# Antibody side chains against a plant O-methyltransferase dimerisation domain

The target is a plant O-methyltransferase dimerisation domain-containing protein from rosids.

Target sequence: MGSDQLEVIVDLKRPKQEESFCYAVQLLSTNILIKSLQATIELGIFDIIAKAGEGAKLSALEIVAQLPTNNLDAVVMVDRILRMLAGHSVLTCSVVADNQRVYSHNNVSKCFVTHEDGVSLGSLISLLDDKVYSDSWGRKCGWRHV

Starting antibody Fv, with VH and VL each numbered sequentially: VH: QVQLVQSGAEVKKPGESVKVSCKASGYVFTYSDTHWVRQAPGQGLEWMGWIYAKRGKTQYNEKFKGRVTITADKSTSTAYMELSSLRSEDTAVYYCARLNILSAYWGQGTTVTVSS VL: DIQMTQSPSSLSASVGDRVTITCKASQNIDKGLAWYQQKPGKAPKLLISSATILQSGVPSRFSGSGSGTDFTLTISSLQPEDFATYFCQQFYSYPYTFGQGTKVEIK

Computed backbone of the complex, before any changes:
């Protein structure tokens, strides 16, 4: 999941049936975006940025330093995920000294921060990706476990 | 400021249990691991286990073999470690910590003394 | 379990000396190693993460090197506040394990 796949989609040369091909490519790009958003929500990254204070700007390294991970490659992976989200205006990306990318909330990403009552859009998306969502999709395709 | 504040020193007899608390602040406790590590007098550090507060998932060092229980209370950002069937060799300083490959923050430590 | 073996177990050094402490893992742990400093009565303090990454606020005289099984902590010019015990720790697999420690004493 990353900007490389989005760039590849954008660069594709299309035949005369480009509307159908472009729509198919757009569906693939949407899935990558949703998976990126879901990963960001599941890792608690939006809450981490919010806890750092209003207007906080955090690098992928600073974010991963707070995550339950033993894998240093997580820094590169989180940076790619957040660049994808920022490229779609789901989050703000800025460049500071030494060409370091930092990430901050915008009005869209704030919607995924957990409120004091524990409710957020993040909780809803996790539920939709859960077994209930999978079972509902299976029913739409003509099979169902219950 | 990341801070981990532990409960006070305990004196116990063999066969008893001890429960140490660790209150976290300055970070999002729910999405972080809390680890427990102990250090016997004059000895090295020994990892006991961890909890991921969001899901209540734990992992334990097999050395403790069911004697250790780690829990978390998300509403108070507090982790707990309970060690049962205490022995004299369990005398140690017990630390909670937020540990990963990039960072480490440690509580001040809780001295547990097990004596007959 | 991954055994972490430190060498030496203790050393005596003077202010200004270059100090080298080694840590050997019983299997390949890539760069999954941390170095800690611990003073009596205090919790460990992280100096170096991921074998080589100097932590914020740690003086540049500290450096870490190595990958795989052999790791080194170097203090380029020992200062009075550096007299302490130093531990390595692996983050590669559970259970997490620590070296036995190296006590650095004033000569």
């Amino acid at each position: 999941m990353g900007s490389d796949q989005l760039e590849v989609i954008v660069d594709l040369k299309r035949p005369k049936q480009e509307e159908s091909f472009c729509y198919a490519v757009q569906l693939l790009s949407t899935n990558i975006l949703i998976k990126s958003l879901q990963a960001t929500i599941e890792l608690g990254i939006f809450d981490i940025i919010a806890k750092a204070g209003e207007g906080a700007k955090l690098s992928a390294l600073e974010i991963v330093a707070q995550l339950p991970t033993n894998n240093l490659d997580a820094v590169v992976m989180v940076d790619r995920i957040l660049r994808m989200l920022a490229g779609h205006s789901v989050l703000t990306c800025s460049v500071v000294a030494d060409n370091q990318r930092v990430y901050s909330h915008n009005n869209v990403s704030k919607c995924f921060v957990t409120h004091e009552d524990g409710v957020s859009l993040g909780s809803l998306i996790s539920l939709l990706d859960d077994k209930v969502y999978s079972d509902s999709w299976g029913r739409k395709c003509g099979w169902r476990h219950v | 400021q990341v801070q981990l504040v532990q409960s006070g020193a305990e004196v116990k007899k063999p066969g008893e249990s001890v429960k140490v608390s660790c209150k976290a602040s300055g970070y999002v406790f729910t999405y972080s691991d809390t680890h427990w590590v102990r250090q016997a007098p004059g000895q090295g550090l020994e990892w006991m286990g961890w909890i991921y507060a969001k899901r209540g998932k734990t992992q334990y060092n097999e050395k403790f073999k069911g004697r250790v229980t780690i829990t978390a209370d998300k509403s108070t950002s507090t982790a707990y470690m309970e060690l049962s069937s205490l022995r004299s060799e369990d005398t140690a300083v017990y630390y909670c910590a937020r540990l990963n490959i990039l960072s480490a923050y440690w509580g001040q430590g809780t001295t547990v003394t097990v004596s007959s | 379990d991954i055994q972490m073996t430190q060498s030496p177990s203790s050393l005596s050094a003077s202010v200004g000396d270059r100090v080298t402490i080694t840590c050997k893992a019983s299997q390949n742990i890539d760069k999954g190693l941390a170095w800690y400093q611990q003073k009596p009565g205090k919790a460990p303090k992280l100096l170096i993460s991921s074998a080589t990454i100097l932590q914020s606020g740690v003086p540049s005289r500290f450096s870490g090197s190595g990958s795989g099984t052999d790791f080194t902590l170097t203090i380029s010019s020992l200062q009075p506040e550096d007299f302490a015990t130093y531990f390595c720790q692996q983050f590669y697999s559970y259970p997490y394990t620590f070296g036995q420690g190296t006590k650095v004493e004033i000569k």

All structures here are computer models, and every binding outcome is a prediction drawn from them rather than a measurement.

## The heavy-chain loops and their VL neighbors

What happens when the starting design takes VH V28I, VL F91L and VL Y94Q? The variant is superior by the score and becomes the baseline, the design that later trials modify and are compared with. In CDR-H1, I28 lies against target D47, I48 and K51 as valine did, with one more carbon to offer. In CDR-L3, L91 turns a glancing contact with target N70 into packing and a backbone hydrogen bond, while Q94 only grazes target R144. VH I101 also gains a backbone bond to N70, although some packing on target L61 and L72 is lost. A closer fit around N70 may explain the gain, but no single swap can be credited.

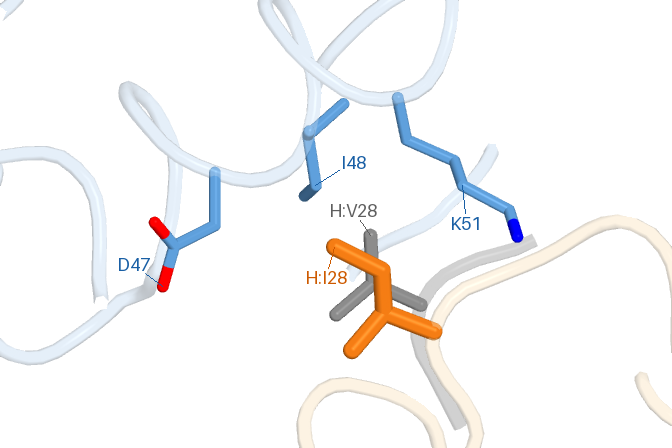
VH V28I beside target D47, I48 and K51, with the old side chain gray, the new one orange and the target's residues blue. Throughout, dashed lines are the polar contacts of just the one model drawn; the text goes by what most predictions agree on, which may be fewer bonds.

How do VH Y31Q, W50N and N100Y fare together? They are far inferior by the score, and the model cannot place the antibody reliably. In the baseline, VH Y31 covers target L43, G44 and D47, and VH W50 rests on target R144 and H145. VH N100, in CDR-H3, hydrogen-bonds to the target backbone at V64, A65 and L67. Tyrosine is unlikely to reproduce that compact amide's network, though removing two aromatic rings could matter too.

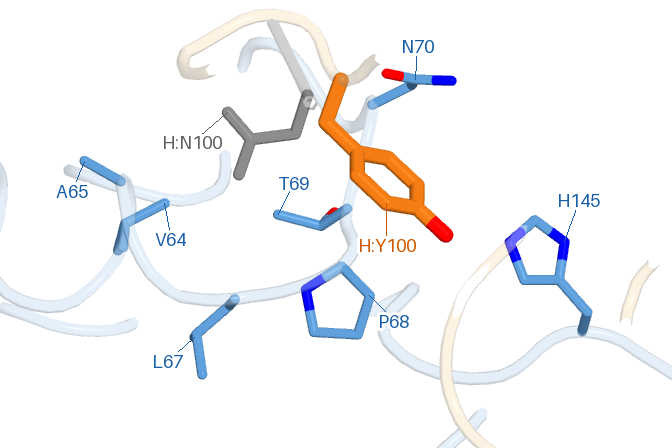
VH N100Y with target V64, A65, L67, P68, T69, N70 and H145.

What follows from VH S32A, VH R98E and VL Y96V? By the score this trial is far inferior, with no dependable docked arrangement. Alanine lacks the hydroxyl that VH S32 offers the backbone of target Q66. Glutamate shortens VH R98, which lies against Q66, and reverses its charge. Valine cannot make the hydrogen bonds from VL Y96 to target N70 and R144. Any of these losses could contribute.

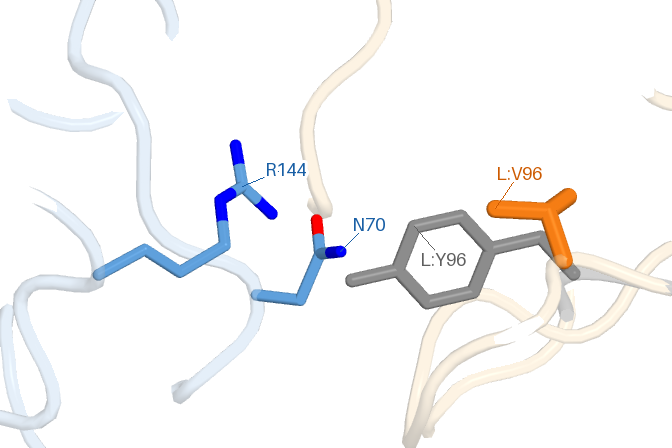
VL Y96V near target N70 and R144, with the variant overlaid on the earlier design's pose.

Where do VH Y27G, VH W50Y and VL L91F leave the design? The combination is inferior by the score. VH Y50 keeps target H145 but loses R144, and restoring VL F91 gives up the close contact with target N70. VH position 27, in CDR-H1, hardly meets the target with either residue, yet VH S32 and R98 both let go of target Q66. Flexible glycine may loosen that loop, though this trial cannot separate the causes.

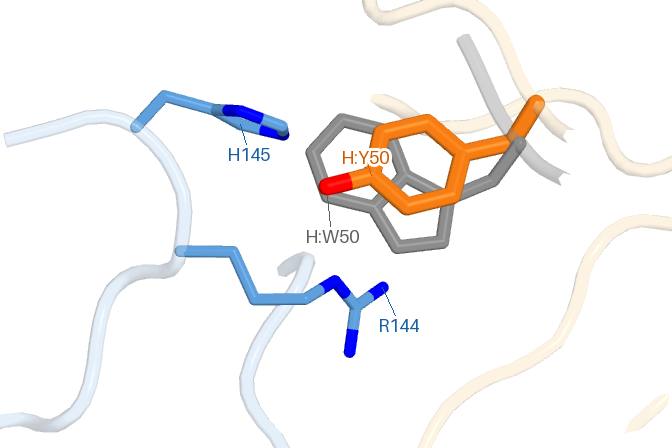
VH W50Y beside target R144 and H145.

And what does VH W50Y do alone? The score is about level, so the baseline stays. The smaller CDR-H2 ring has no steady target contact, and VH D33, VH Y52 and VL Y96 also lose contacts with target R144 or H145. This terminal stretch of the target therefore seems to add little to predicted binding, and the previous decline more likely comes from the other two swaps.

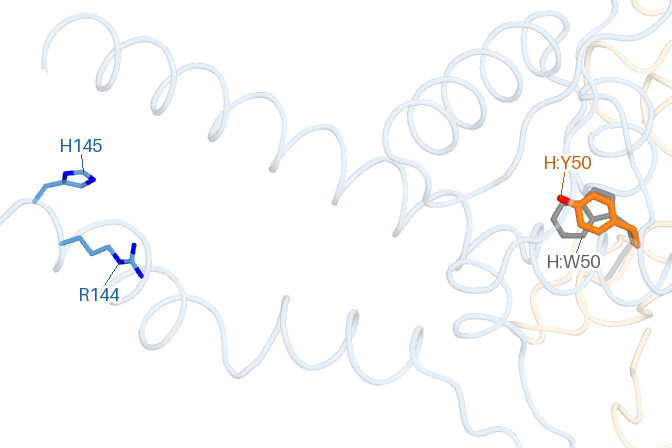
VH W50Y as a lone swap, with target R144 and H145.

## CDR-H1 and the helical face around D47

What comes of VH G26A, VH Y31P and VL Y96F? The result is far inferior by the score, and its placement on the target is uncertain. VH G26 only brushes target K51, but glycine allows backbone angles that alanine resists. Proline constrains the same loop and removes the VH Y31 ring from target L43, G44 and D47, along with its hydrogen bond to D47. VL F96 lacks the hydroxyl that reaches target N70 and R144. A distorted CDR-H1 is a plausible cause, though it is not isolated.

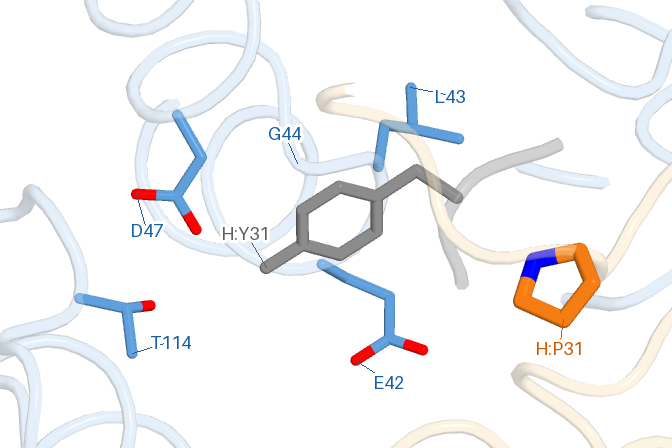
VH Y31P near target E42, L43, G44, D47 and T114, with the variant overlaid on the earlier design's pose.

How does VH I28T compare with the baseline? It is inferior by the score. Threonine touches the same target residues, D47, I48 and K51, and VH N100 even gains a bond to the backbone of target T69. The likely difference is chemical: despite its charged residues, this patch offers I48 and the hydrocarbon stem of K51, which should suit isoleucine more than a smaller, polar side chain.

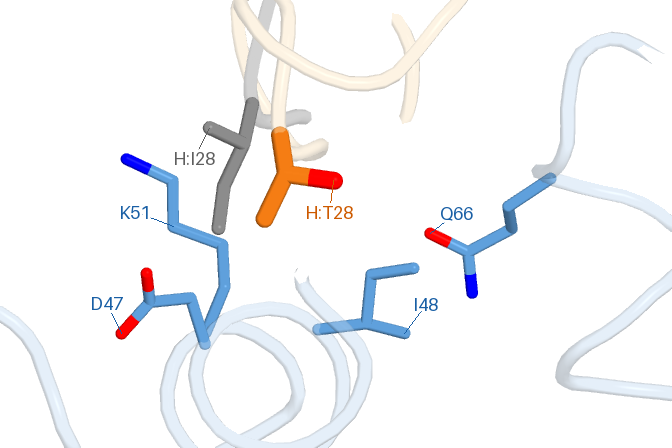
VH I28T with target D47, I48, K51 and Q66.

What is the effect of VH Y27D? This single swap is far inferior by the score. Both residues make only marginal contact with target K51, so the damage appears indirect. VH S32 and R98 again lose target Q66, and VH N100 loses its bond to the backbone of target A65. Since glycine at this position came with the same Q66 losses, the tyrosine ring probably braces the loops that do the binding.

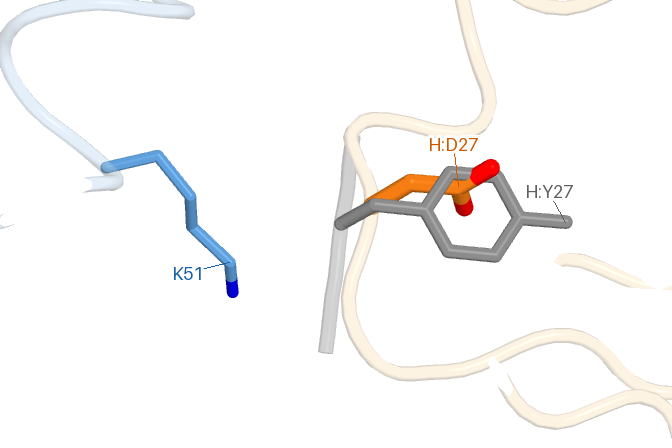
VH Y27D near target K51.

## CDR-H3 and the surface from L61 to V75

What results from VH I101H, VL S93D and VL Y96W? The score rates this variant inferior. VH H101 keeps the contacts with target N70 and L72 and adds hydrogen bonds to the target backbone at T69 and N71. VL W96 leans on N70 but forfeits tyrosine's hydrogen bonds, while VL position 93 stays out of steady contact. Meanwhile VH L102 loses L72. The two new rings may crowd this loop, and the added bonds evidently do not compensate for whatever is lost.

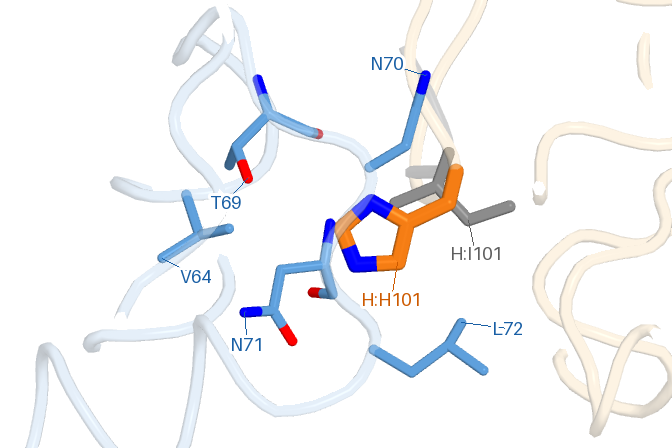
VH I101H with target V64, T69, N70, N71 and L72.

What does VH L102F change? The design is superior by the score, and it becomes the new baseline. Leucine touches target V64, A65 and L72, whereas phenylalanine keeps these and also reaches L61 and V75. All five are nonpolar, so the larger ring probably fills a hydrophobic hollow more completely. Nearby, VH N100 adds a bond to the backbone of target T69, and VL D30 settles against L72.

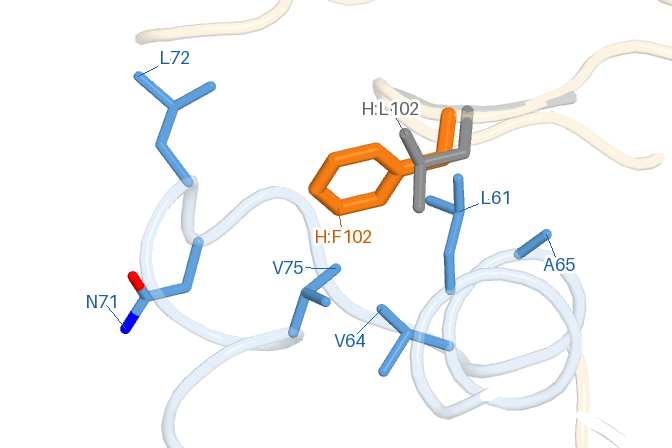
VH L102F among target L61, V64, A65, N71, L72 and V75.

How does the design respond to VH Y52L, VH R98N and VL L91D? It comes out far inferior by the score, without a trustworthy model of the complex. The swaps remove a ring from target P68, shorten the side chain lying along target Q66, and put a charge where leucine meets target N70. Aromatic rings pack well on proline, and burying a carboxylate is costly, but the share of each swap is unknown.

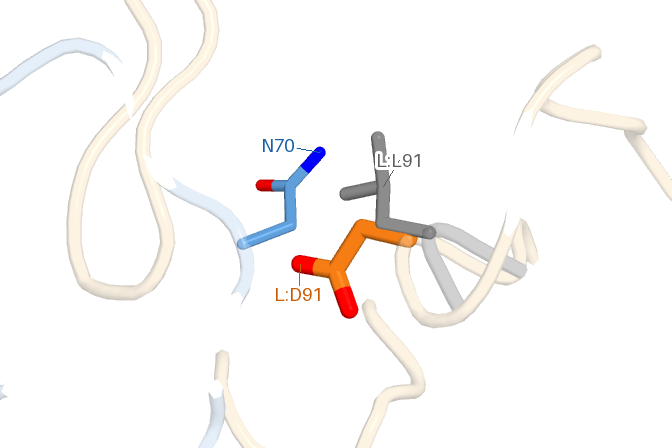
VL L91D near target N70, with the variant overlaid on the earlier design's pose.

What about VH I101Q alone? It is roughly tied by the score, and isoleucine stays. Glutamine preserves the backbone bond to target N70 and the packing on N70 and L72. It adds a bond to the N70 backbone, while VH N100 loses its bond to target T69. The position seems to tolerate a polar side chain, perhaps because its recurring hydrogen bond uses the antibody's main chain.

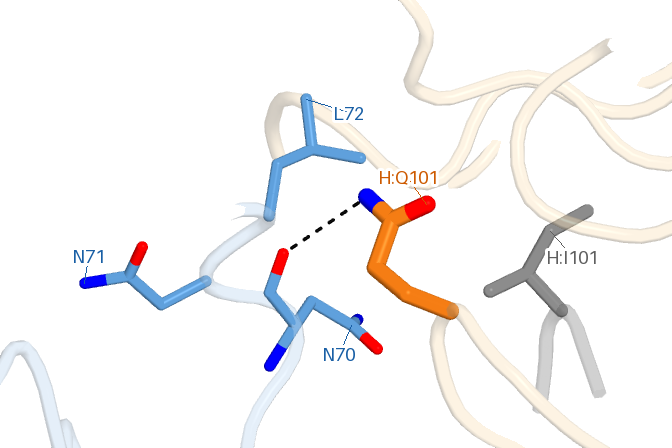
VH I101Q with target N70, N71 and L72.

## The E42 edge and the central loops

Where does a trial of VH Y27R, R55Y and F102V land? By the score, it is far inferior. VH R27 reaches target A65 and Q66, but VH S32 and R98 lose Q66, as in both earlier replacements of Y27. In CDR-H2, VH Y55 trades a salt bridge with target E42 for a hydrogen bond and packing. VH V102 falls short of target L72 and V75. The changes at 27 and 102 are both likely suspects, given the single swaps there.

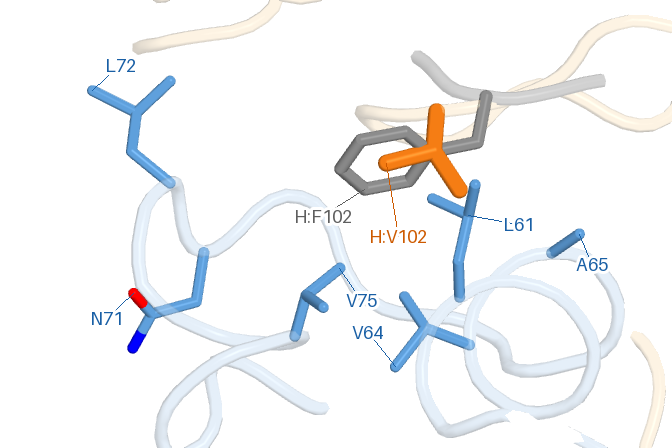
VH F102V among target L61, V64, A65, N71, L72 and V75.

What happens with VH R55K? The score is essentially unchanged, and the baseline keeps arginine. Lysine forms the same salt bridge with target E42, suggesting that either long, positive side chain serves here.

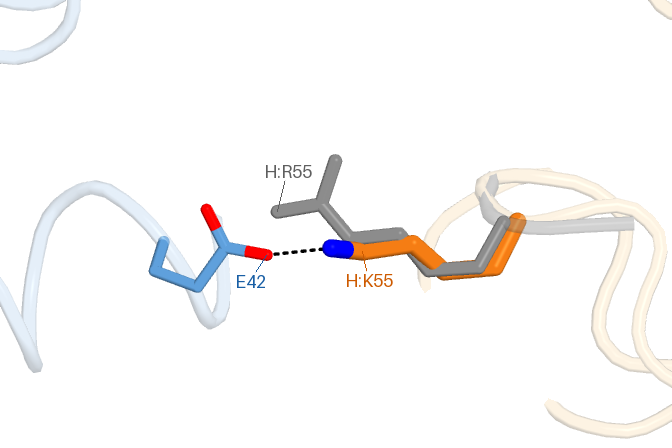
VH R55K beside target E42.

How do VH S32P, VH S103R and VL L91M turn out? They prove far inferior by the score, leaving the binding geometry unresolved. The two VH serines hydrogen-bond to the target backbone, S32 at Q66 and S103 at A65. Proline cannot donate such a bond, and arginine may be too large to sit so close to the helix. VL M91 is a milder change beside target N70, though its effect cannot be separated.

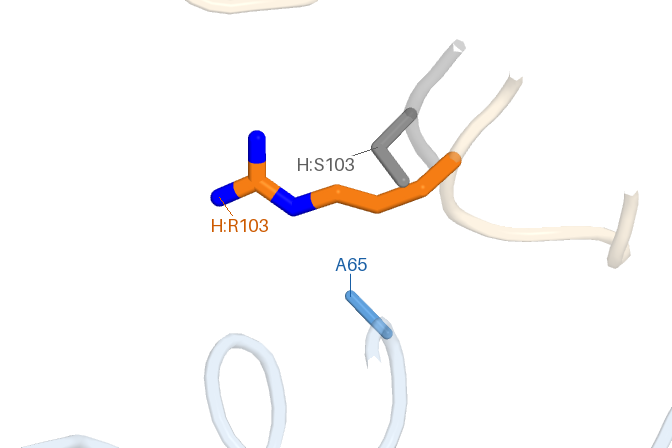
VH S103R beside target A65.

What do VH T30I, VH I101V and VL Y96F produce? This variant is superior by the score and takes over as the baseline. VH position 30 has no steady target contact before or after. VH V101 retains the backbone bond to target N70 and the packing on N70 and L72. VL F96 gives up its hydrogen bond to N70, and VL L91 loses its packing there, so the contacts do not explain the gain. They do suggest that the VL Y96 hydroxyl is dispensable, and that the earlier setback involving Y96F owes more to its CDR-H1 swaps.

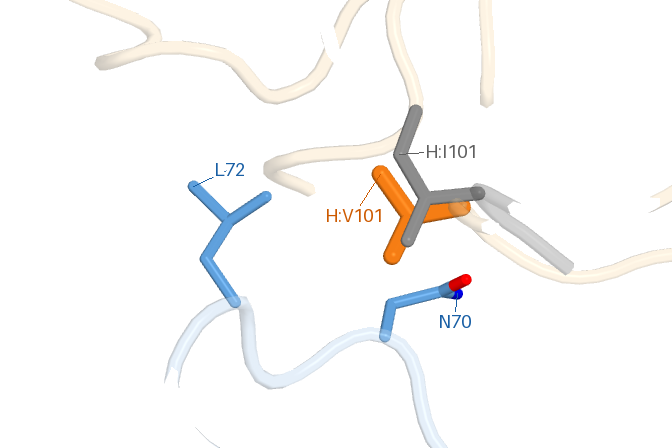
VH I101V with target N70 and L72.

## The complete interface

That last variant is the best overall. It is far superior to the start by the score, and its interface is modeled with confidence. It carries VH V28I, T30I, I101V and L102F, with VL F91L, Y94Q and Y96F.

Final design: VH: QVQLVQSGAEVKKPGESVKVSCKASGYIFIYSDTHWVRQAPGQGLEWMGWIYAKRGKTQYNEKFKGRVTITADKSTSTAYMELSSLRSEDTAVYYCARLNVFSAYWGQGTTVTVSS VL: DIQMTQSPSSLSASVGDRVTITCKASQNIDKGLAWYQQKPGKAPKLLISSATILQSGVPSRFSGSGSGTDFTLTISSLQPEDFATYFCQQLYSQPFTFGQGTKVEIK

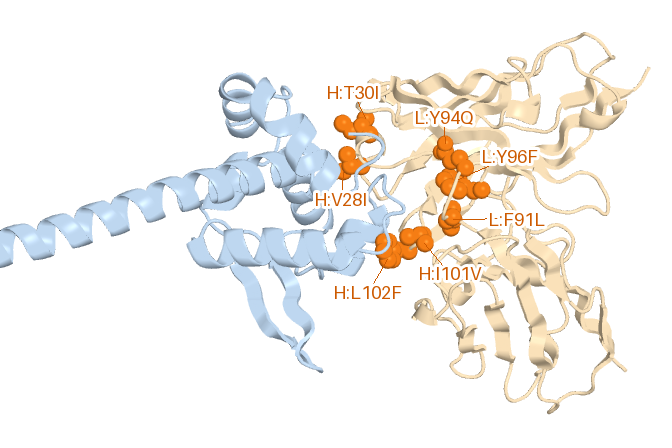
The whole final complex, with the target pale blue, the binder pale orange and the side chains that differ from the start as orange spheres.

The predictions favor an interface carried mainly by VH. At its center, they favor a large hydrophobic ring at VH 102, reaching target L61, V64, A65, L72 and V75. Around it, the best model keeps small polar side chains at VH N100, S32 and S103, bonded to the target backbone between V64 and T69, with VH R98 along Q66. These four are changed only in combined trials, so their individual importance is inferred.

On the target's D47 face, the predictions favor isoleucine over threonine at VH 28, beside the retained VH Y31 ring. VH Y27 is worth keeping as a probable loop support. Either arginine or lysine at VH 55 suits target E42. VH 101 accommodates isoleucine, glutamine or valine, and contacts with target R144 and H145 appear less important.

The predictions argue against replacing VH Y27 or putting a small polar residue at VH 28. Less certainly, they disfavor proline in CDR-H1, bulky residues at VH 100 or 103, and a small side chain at VH 102. Extra hydrogen bonds alone are no assurance of stronger predicted binding.